Side-chain substitutions in a nanobody modelled against a YlbF family regulator

A helical surface that mixes exposed hydrophobic side chains with charged ones poses a double problem: a binder must cover the former without stranding the latter away from water or a partner. The target here, a YlbF family regulator from a Tissierellia bacterium, presented such a site. All structures were generated by a model, and the effects on binding were predicted from them rather than measured.

Target sequence: MNPYDKARELKTAIELSQDYKKFNEAKEKLEEDKAASEMVEDFREKQFDLQRRQMLGEELGQEEMDKVQELYSILSMNKIAAEYLAAEFSYARLMQDISEILAELME

Starting nanobody sequence: EVKLVESGGGLVQPGGSLRLSCAASGSIFSLYIMGWYRQTPGKQRDLVADISPSGRMNYGDSVKGRFTISRDNTKNTVYLQMNSLKPEDTAVYYCYGLTILQNAYWGQGTQVTVSS

Computed backbone of the complex, before any changes:
């Protein structure tokens, strides 16, 4: 049993997965819809601004975190934006899970 | 497992330029924002710059107009062009990455020293 053959089989399994397919389909739809794209970008900007400020040592109040959750609630009413975020999250979890399996060999 | 490797630091005279690079290995999907912060001993971390996959840039106030960040998504690499360097820019520069899963990663840092 050849590790290189199994690695290529894994790549193919990922490419054939529903997570990979749904992510790429949702991404294409998002890129064709400027309003939805701007909503997702604005949401990500706010989300990462908070994360960046925490990384730099700033203490954030509950009100600032509530604003990001409110933006997410508004965004969820846009079907294209909501499907993209859900698909992106599921695909990111798949890739993280696979990376953690391989990381056991690198410990 | 994401690894960030910085390069390009060094000693430079005031008014000089340096170009930093940070290469990420591992899952490209997990690093949505890539960028730089810097730290001088005894001081708070200072945002330098970061950039999203779409190219939206964010700069710290002290470096606006002097530093330029750019990104090559095909190589998982971010670049920082630092011009008009000042002694106040002396610091360890850390590459960092932020994910949509709310994880943060950073490298070991590269020393930049601006001195006569």
């Amino acid at each position: 049993m050849n590790p290189y053959d199994k690695a290529r089989e894994l790549k193919t399994a990922i490419e054939l997965s529903q997570d990979y397919k749904k992510f790429n389909e949702a991404k294409e739809k998002l890129e064709e819809d400027k309003a939805a794209s701007e909503m997702v970008e604005d949401f990500r900007e706010k989300q990462f601004d908070l994360q960046r400020r925490q990384m730099l040592g700033e203490e954030l109040g509950q009100e600032e975190m509530d604003k990001v959750q409110e933006l997410y609630s508004i965004l969820s009413m846009n079907k294209i934006a909501a499907e993209y975020l859900a698909a992106e999250f599921s695909y990111a979890r798949l890739m993280q899970d696979i990376s953690e399996i391989l990381a056991e060999l690198m410990e | 497992e994401v690894k960030l490797v910085e390069s390009g630091g060094g000693l430079v005279q005031p008014g000089g330029s340096l170009r930093l690079s940070c290469a990420a290995s591992g899952s490209i999907f997990s690093l949505y924002i890539m960028g730089w912060y810097r730290q001088t001993p005894g001081k708070q971390r200072d945002l330098v710059a970061d950039i999203s996959p779409s190219g939206r840039m964010n700069y710290g106030d002290s470096v606006k107009g002097r530093f330029t960040i750019s990104r090559d998504n095909t190589k998982n690499t971010v670049y920082l062009q630092m011009n008009s360097l000042k002694p106040e820019d002396t610091a360890v520069y850390y590459c960092y990455g932020l994910t949509i899963l709310q994880n943060a990663y950073w490298g070991q840092g590269t020393q930049v020293t601006v001195s006569s």

Nanobody residues are numbered sequentially along the chain. Each mutant was made from and compared with the baseline, the best design up to that point. Mutations always refer to the nanobody, and target residues are marked as such.

Ser54Lys, in CDR2, scored above the starting design. The serine had only grazed target Glu41, whereas lysine formed a salt bridge with it, presumably because the longer side chain brought a positive charge within reach of the carboxylate. This mutant became the baseline.

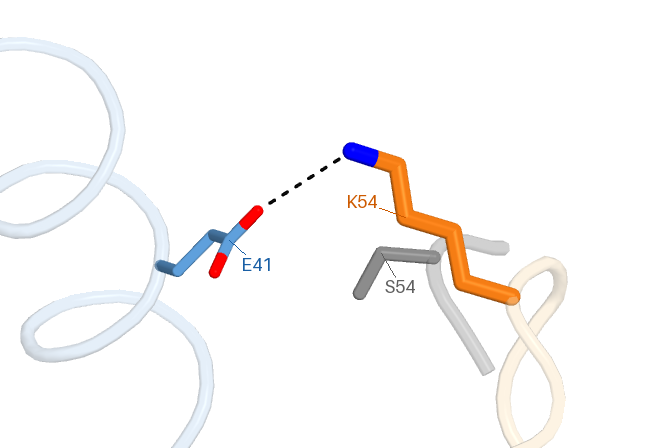
Ser54Lys beside target Glu41, with the old side chain in gray, the new one in orange and target residues in blue. Here and below, any dashes link polar atoms that lie close in one sampled model; the description keeps to bonds found in a majority of the models.

Tyr96Asp, Leu98Phe and Tyr105Phe, all in CDR3, together caused a large predicted loss. Tyr96 had rested on target Met55 and Leu98 on target Phe48, Gln51 and Arg52, while Tyr105 was peripheral. The mutant could not be placed reliably. A carboxylate is a poor partner for methionine, although the three effects could not be separated.

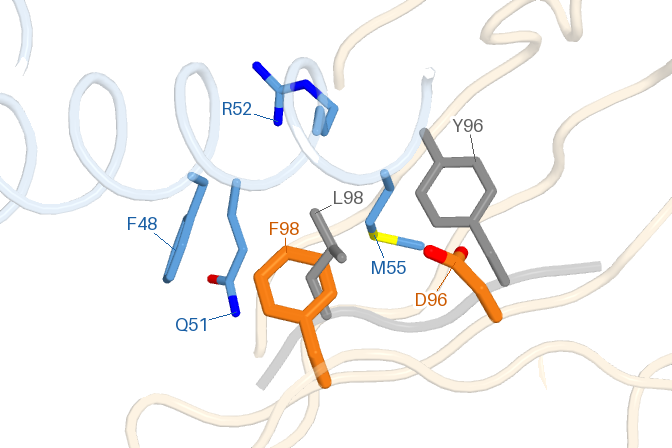
Leu98Phe and Tyr96Asp with target Phe48, Gln51, Arg52 and Met55.

With Leu98Phe alone, predicted affinity fell. The ring kept target Gln51 and Arg52 and reached Met55, but lost Phe48 as the pose shifted. In CDR1, Ile28 and Leu31 gained contacts, while Phe29 left target Tyr91 and Ala92 and Tyr32 left target Phe48. The larger side chain apparently did not fit among these neighbours without displacing the nanobody.

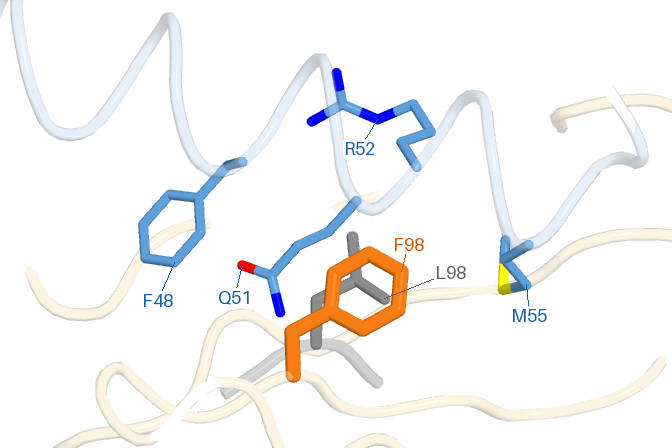
Leu98Phe with target Phe48, Gln51, Arg52 and Met55.

The mutant carrying Lys54Arg, Tyr96Trp and Asn103Glu was predicted to bind more weakly. Arginine preserved the salt bridge to target Glu41, and tryptophan still lay against target Met55. In CDR3, however, the backbone hydrogen bond from Asn103 to target Gln51 disappeared, and Glu103 merely brushed target Gln96. That bond may have mattered, but CDR1 also rearranged and no single cause was established.

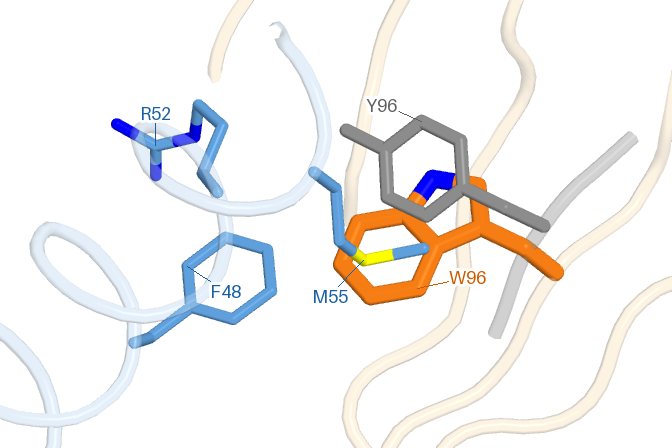
Tyr96Trp with target Phe48, Arg52 and Met55.

Ile28Leu, in CDR1, scored below the baseline. The isoleucine had no consistent partner, whereas leucine met target Met95 and Gln96, and nanobody Leu31 and Leu101 also gained contacts. Against this, Phe29 again left target Tyr91 and Ala92, and Tyr32 left target Phe48. The new packing seemingly did not repay what it displaced.

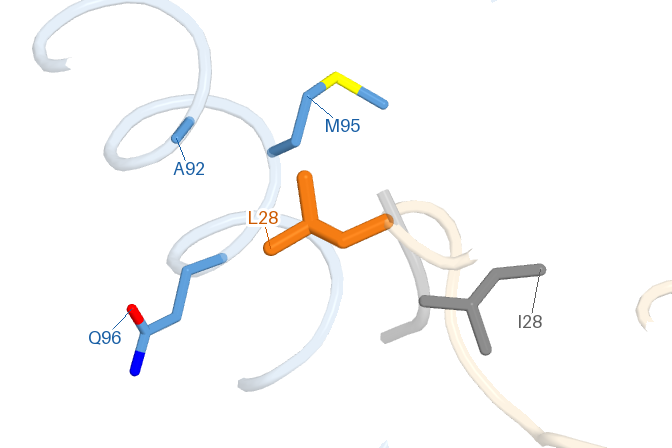
Ile28Leu with target Ala92, Met95 and Gln96.

Combining Ser30Lys in CDR1 with Tyr96Arg and Thr99Asn in CDR3 lowered predicted affinity sharply. No dependable pose emerged. Ser30 and Thr99 had touched the target only lightly, so replacing the aromatic partner of target Met55 with a charge was a plausible, though unisolated, cause.

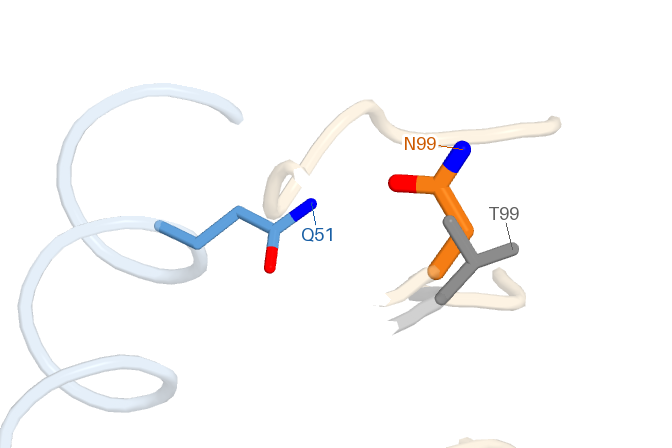
Thr99Asn near target Gln51, with the mutant laid onto the earlier design's pose.

Phe29Met, Tyr32Val and Thr99Leu together scored far below the baseline. Phe29 had covered target Tyr91, Ala92 and Met95, and Tyr32 had lain against target Phe48. Removing both CDR1 rings while enlarging residue 99 may have disturbed packing or loop shape, but the modelled complex was too uncertain to tell.

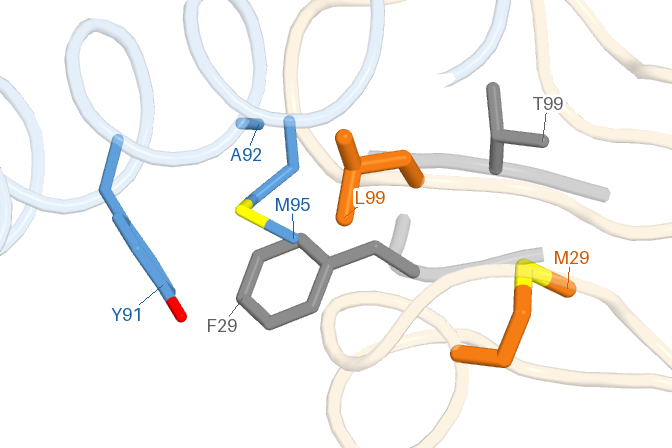
Phe29Met and Thr99Leu with target Tyr91, Ala92 and Met95.

A large predicted loss followed Ile33Arg, Tyr96Lys and Ile100Leu, and the nanobody found no convincing position. The first two mutations put charges where CDR1 had met target Phe48 and CDR3 had met target Met55, which would be costly to shield from water. The third reshaped the side chain lying against target Arg44, Glu88 and Ala92.

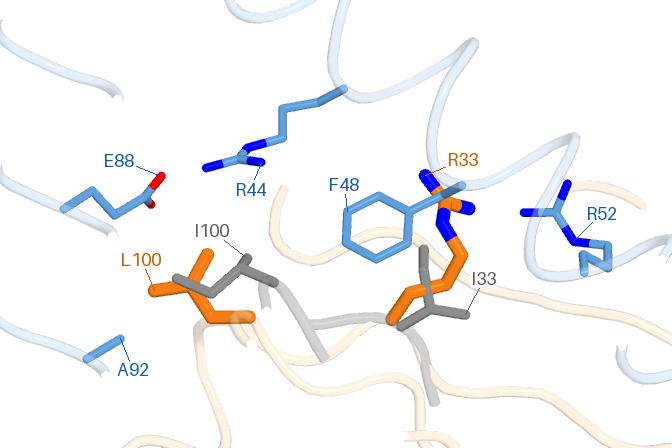
Ile100Leu and Ile33Arg with target Arg44, Phe48, Arg52, Glu88 and Ala92, the mutant laid onto the earlier design's pose.

The CDR3 mutant with Tyr96His, Ile100Tyr and Gln102Asn was predicted to bind far more weakly. It gave no trustworthy pose. Histidine offered target Met55 a smaller, more polar ring, and tyrosine may have been too bulky beside target Arg44 and Glu88. Gln102 had only skimmed target Gln47 and Gln51.

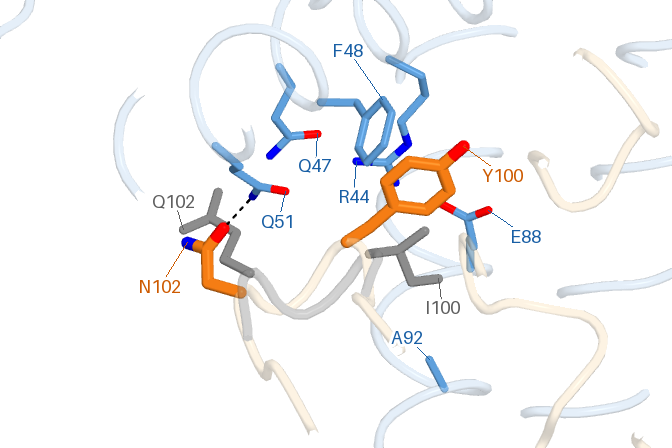
Ile100Tyr and Gln102Asn with target Arg44, Gln47, Phe48, Gln51, Glu88 and Ala92.

With Tyr96Phe, Ile100Leu and Leu101Tyr, predicted affinity fell steeply. Leu101 had fitted against target Phe89, Ala92 and Gln96, where a tyrosine might lack room. The placement was unreliable, so this remained conjecture, but avoiding new charges had not been enough to preserve the interface.

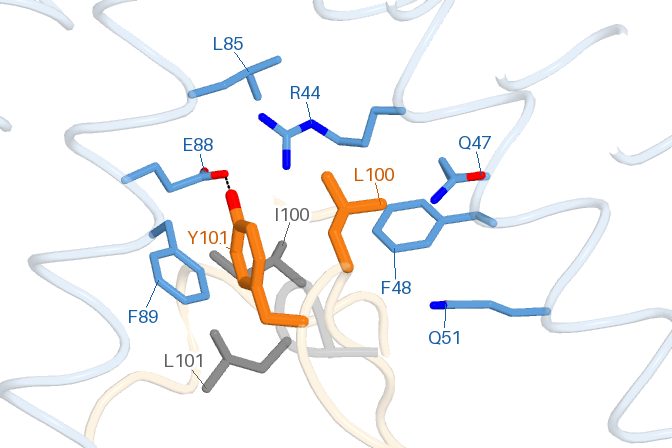
Ile100Leu and Leu101Tyr with target Arg44, Phe48, Leu85, Glu88 and Phe89.

Asp50Trp, Leu98Asp and Ile100Trp likewise produced a large predicted loss, with no settled binding mode. The set removed the CDR2 carboxylate paired with target Arg52, introduced a charge beside target Phe48 and greatly enlarged residue 100. Any of these could have contributed.

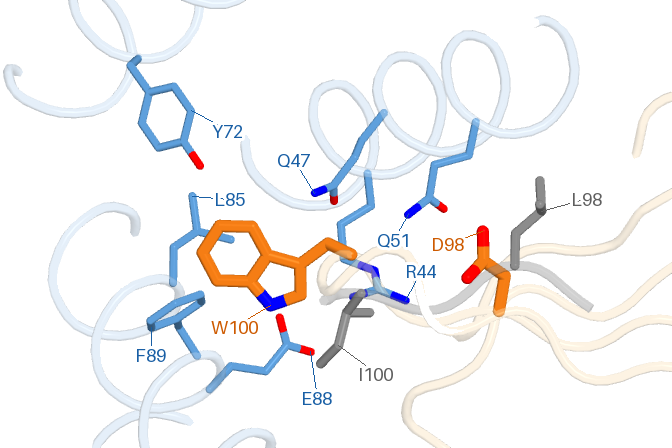
Ile100Trp and Leu98Asp with target Arg44, Gln47, Gln51, Glu88 and Phe89.

Ile33Leu, Leu98Phe and Ile100Val together gave a predicted gain. Leu33 remained on target Phe48, and the smaller Val100 kept target Arg44 and Glu88 while releasing Ala92. This time Phe98 reached target Met55 without giving up Phe48, Gln51 or Arg52. In CDR2, Pro53 met target Phe48 and Arg56 formed a salt bridge with target Glu41. Ile28 gained target Met95, although Phe29 and Tyr32 lost contacts.

Because Leu98Phe alone had been unfavorable, the changes at 33 and 100, singly or jointly, probably helped accommodate the ring. All three mutations entered the baseline.

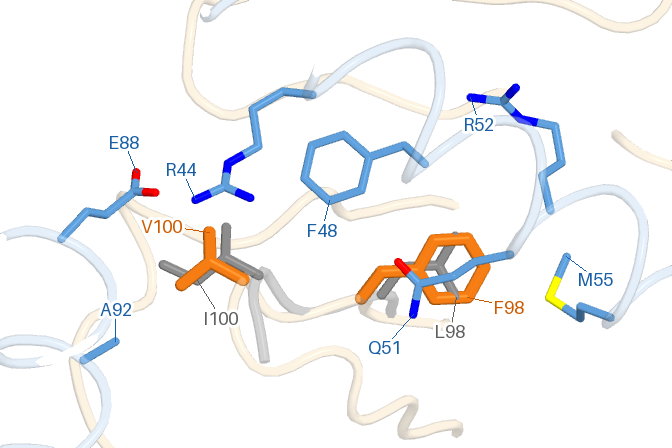
Leu98Phe and Ile100Val with target Arg44, Phe48, Gln51, Arg52, Met55, Glu88 and Ala92.

Tyr96Phe on its own was predicted to bind more weakly than this baseline. Both rings lay against target Met55, so the contacts did not explain the difference. The comparison nevertheless suggested a role for the tyrosine hydroxyl.

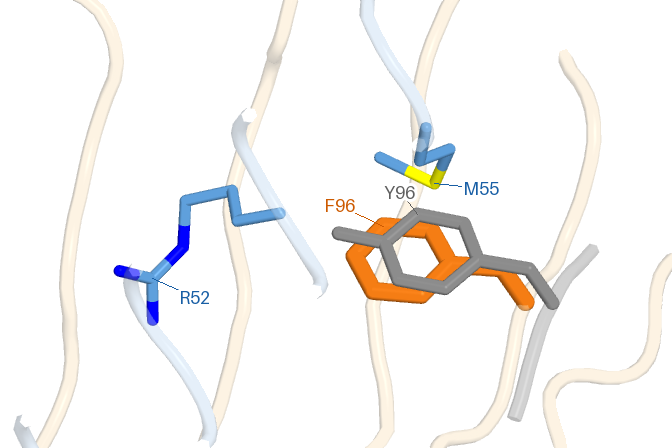
Tyr96Phe with target Arg52 and Met55.

When Ile28Leu, Phe29Leu and Leu31Pro were combined in CDR1, predicted affinity rose. Ile28 had by then been lying on target Tyr91, Ala92 and Met95; Leu28 instead met Met95 and Ile98 and made a backbone hydrogen bond to Ser99 on that helix. Leu29 engaged target Ala92 and Gln96, whereas Phe29 had lacked a stable partner. Pro31 gave up the faint contacts of Leu31. Tyr32 settled on target Arg44 and Phe48 and Gln102 on target Gln47, while Pro53 left target Phe48.

Proline may have favored a loop shape that presented both leucines to the helix, although no mutation could be credited individually. Notably, Ile28Leu had been a predicted loss in its earlier surroundings. The set was carried into the baseline.

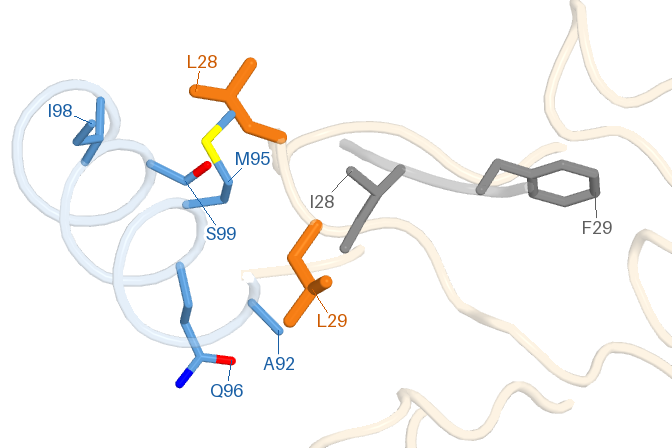
Ile28Leu and Phe29Leu with target Ala92, Met95, Gln96, Ile98 and Ser99, the old binder laid onto the new pose.

Leu28Pro scored far below the baseline. Proline touched target Met95 and Ser99 but lost Ile98 and the backbone hydrogen bond, and Tyr32 left target Arg44. Its short reach, constrained backbone and missing amide hydrogen could each have contributed.

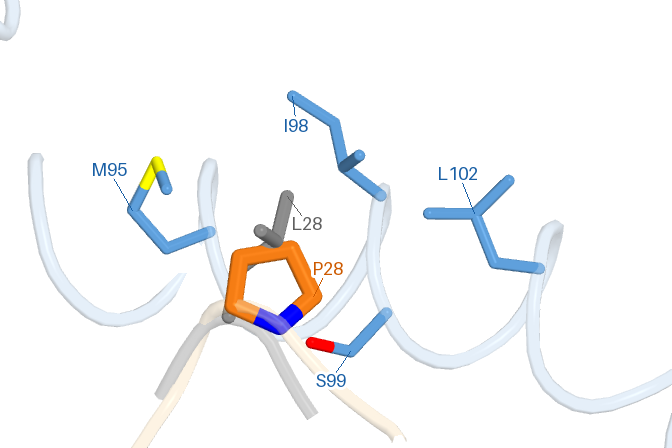
Leu28Pro with target Met95, Ile98, Ser99 and Leu102.

Ser27His, Leu28Ile and Gln102Tyr together brought a predicted loss. Ser27 had hydrogen-bonded to target Ser99, which histidine only brushed. Ile28, like proline, touched target Met95 and Ser99 but lacked the Ile98 contact and the backbone bond. Tyr102 preserved both the packing on target Gln47 and the backbone bond to target Gln51, so the CDR1 changes were the likelier cause.

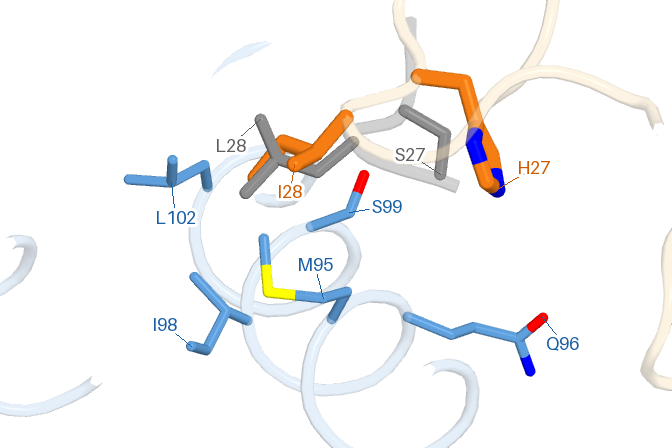
Leu28Ile and Ser27His with target Met95, Gln96, Ile98, Ser99 and Leu102.

The best design overall carried Ile28Leu, Phe29Leu, Leu31Pro, Ile33Leu, Ser54Lys, Leu98Phe and Ile100Val. It scored far above the starting nanobody, and its interface was modelled with confidence.

Final sequence: EVKLVESGGGLVQPGGSLRLSCAASGSLLSPYLMGWYRQTPGKQRDLVADISPKGRMNYGDSVKGRFTISRDNTKNTVYLQMNSLKPEDTAVYYCYGFTVLQNAYWGQGTQVTVSS

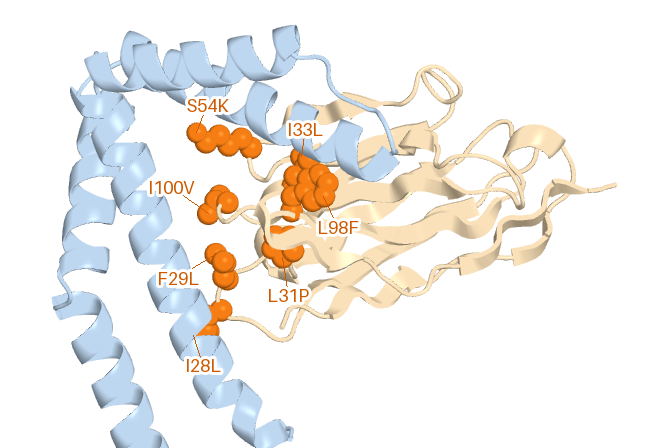
The final complex, with the target in pale blue, the nanobody in pale orange and side chains that differ from the start as orange spheres.

The predictions favored hydrophobic cover for target Phe48 and Met55, supplied by Tyr32, Leu33, Tyr96 and Phe98, with Phe98 preferred only alongside Leu33 and Val100. Framework residues Tyr37, Arg45 and Leu47, never varied, extended this patch around target Met55 and Leu56. Around it lay complementary charges: Lys54 for target Glu41, Arg56 for target Glu45 and Asp50 for target Arg52, of which only the first was tested in isolation. On the target helix spanning Glu88 to Ser99, the favored partners were aliphatic, namely Leu28, Leu29, Val100 and Leu101, accompanied by Pro31 and by hydrogen bonds from Ser27 and the Leu28 backbone to target Ser99.

The predictions argued against proline at nanobody position 28 and against removing the hydroxyl of Tyr96. Charges at 33, 96 or 98 and large aromatics at 100 or 101 also appeared best avoided, although that evidence came only from combined mutations. Within CDR1 and CDR3, the modelled preference was for side chains fitted as a group, since mutations disfavored alone at 28 and 98 both belonged to favorable combinations.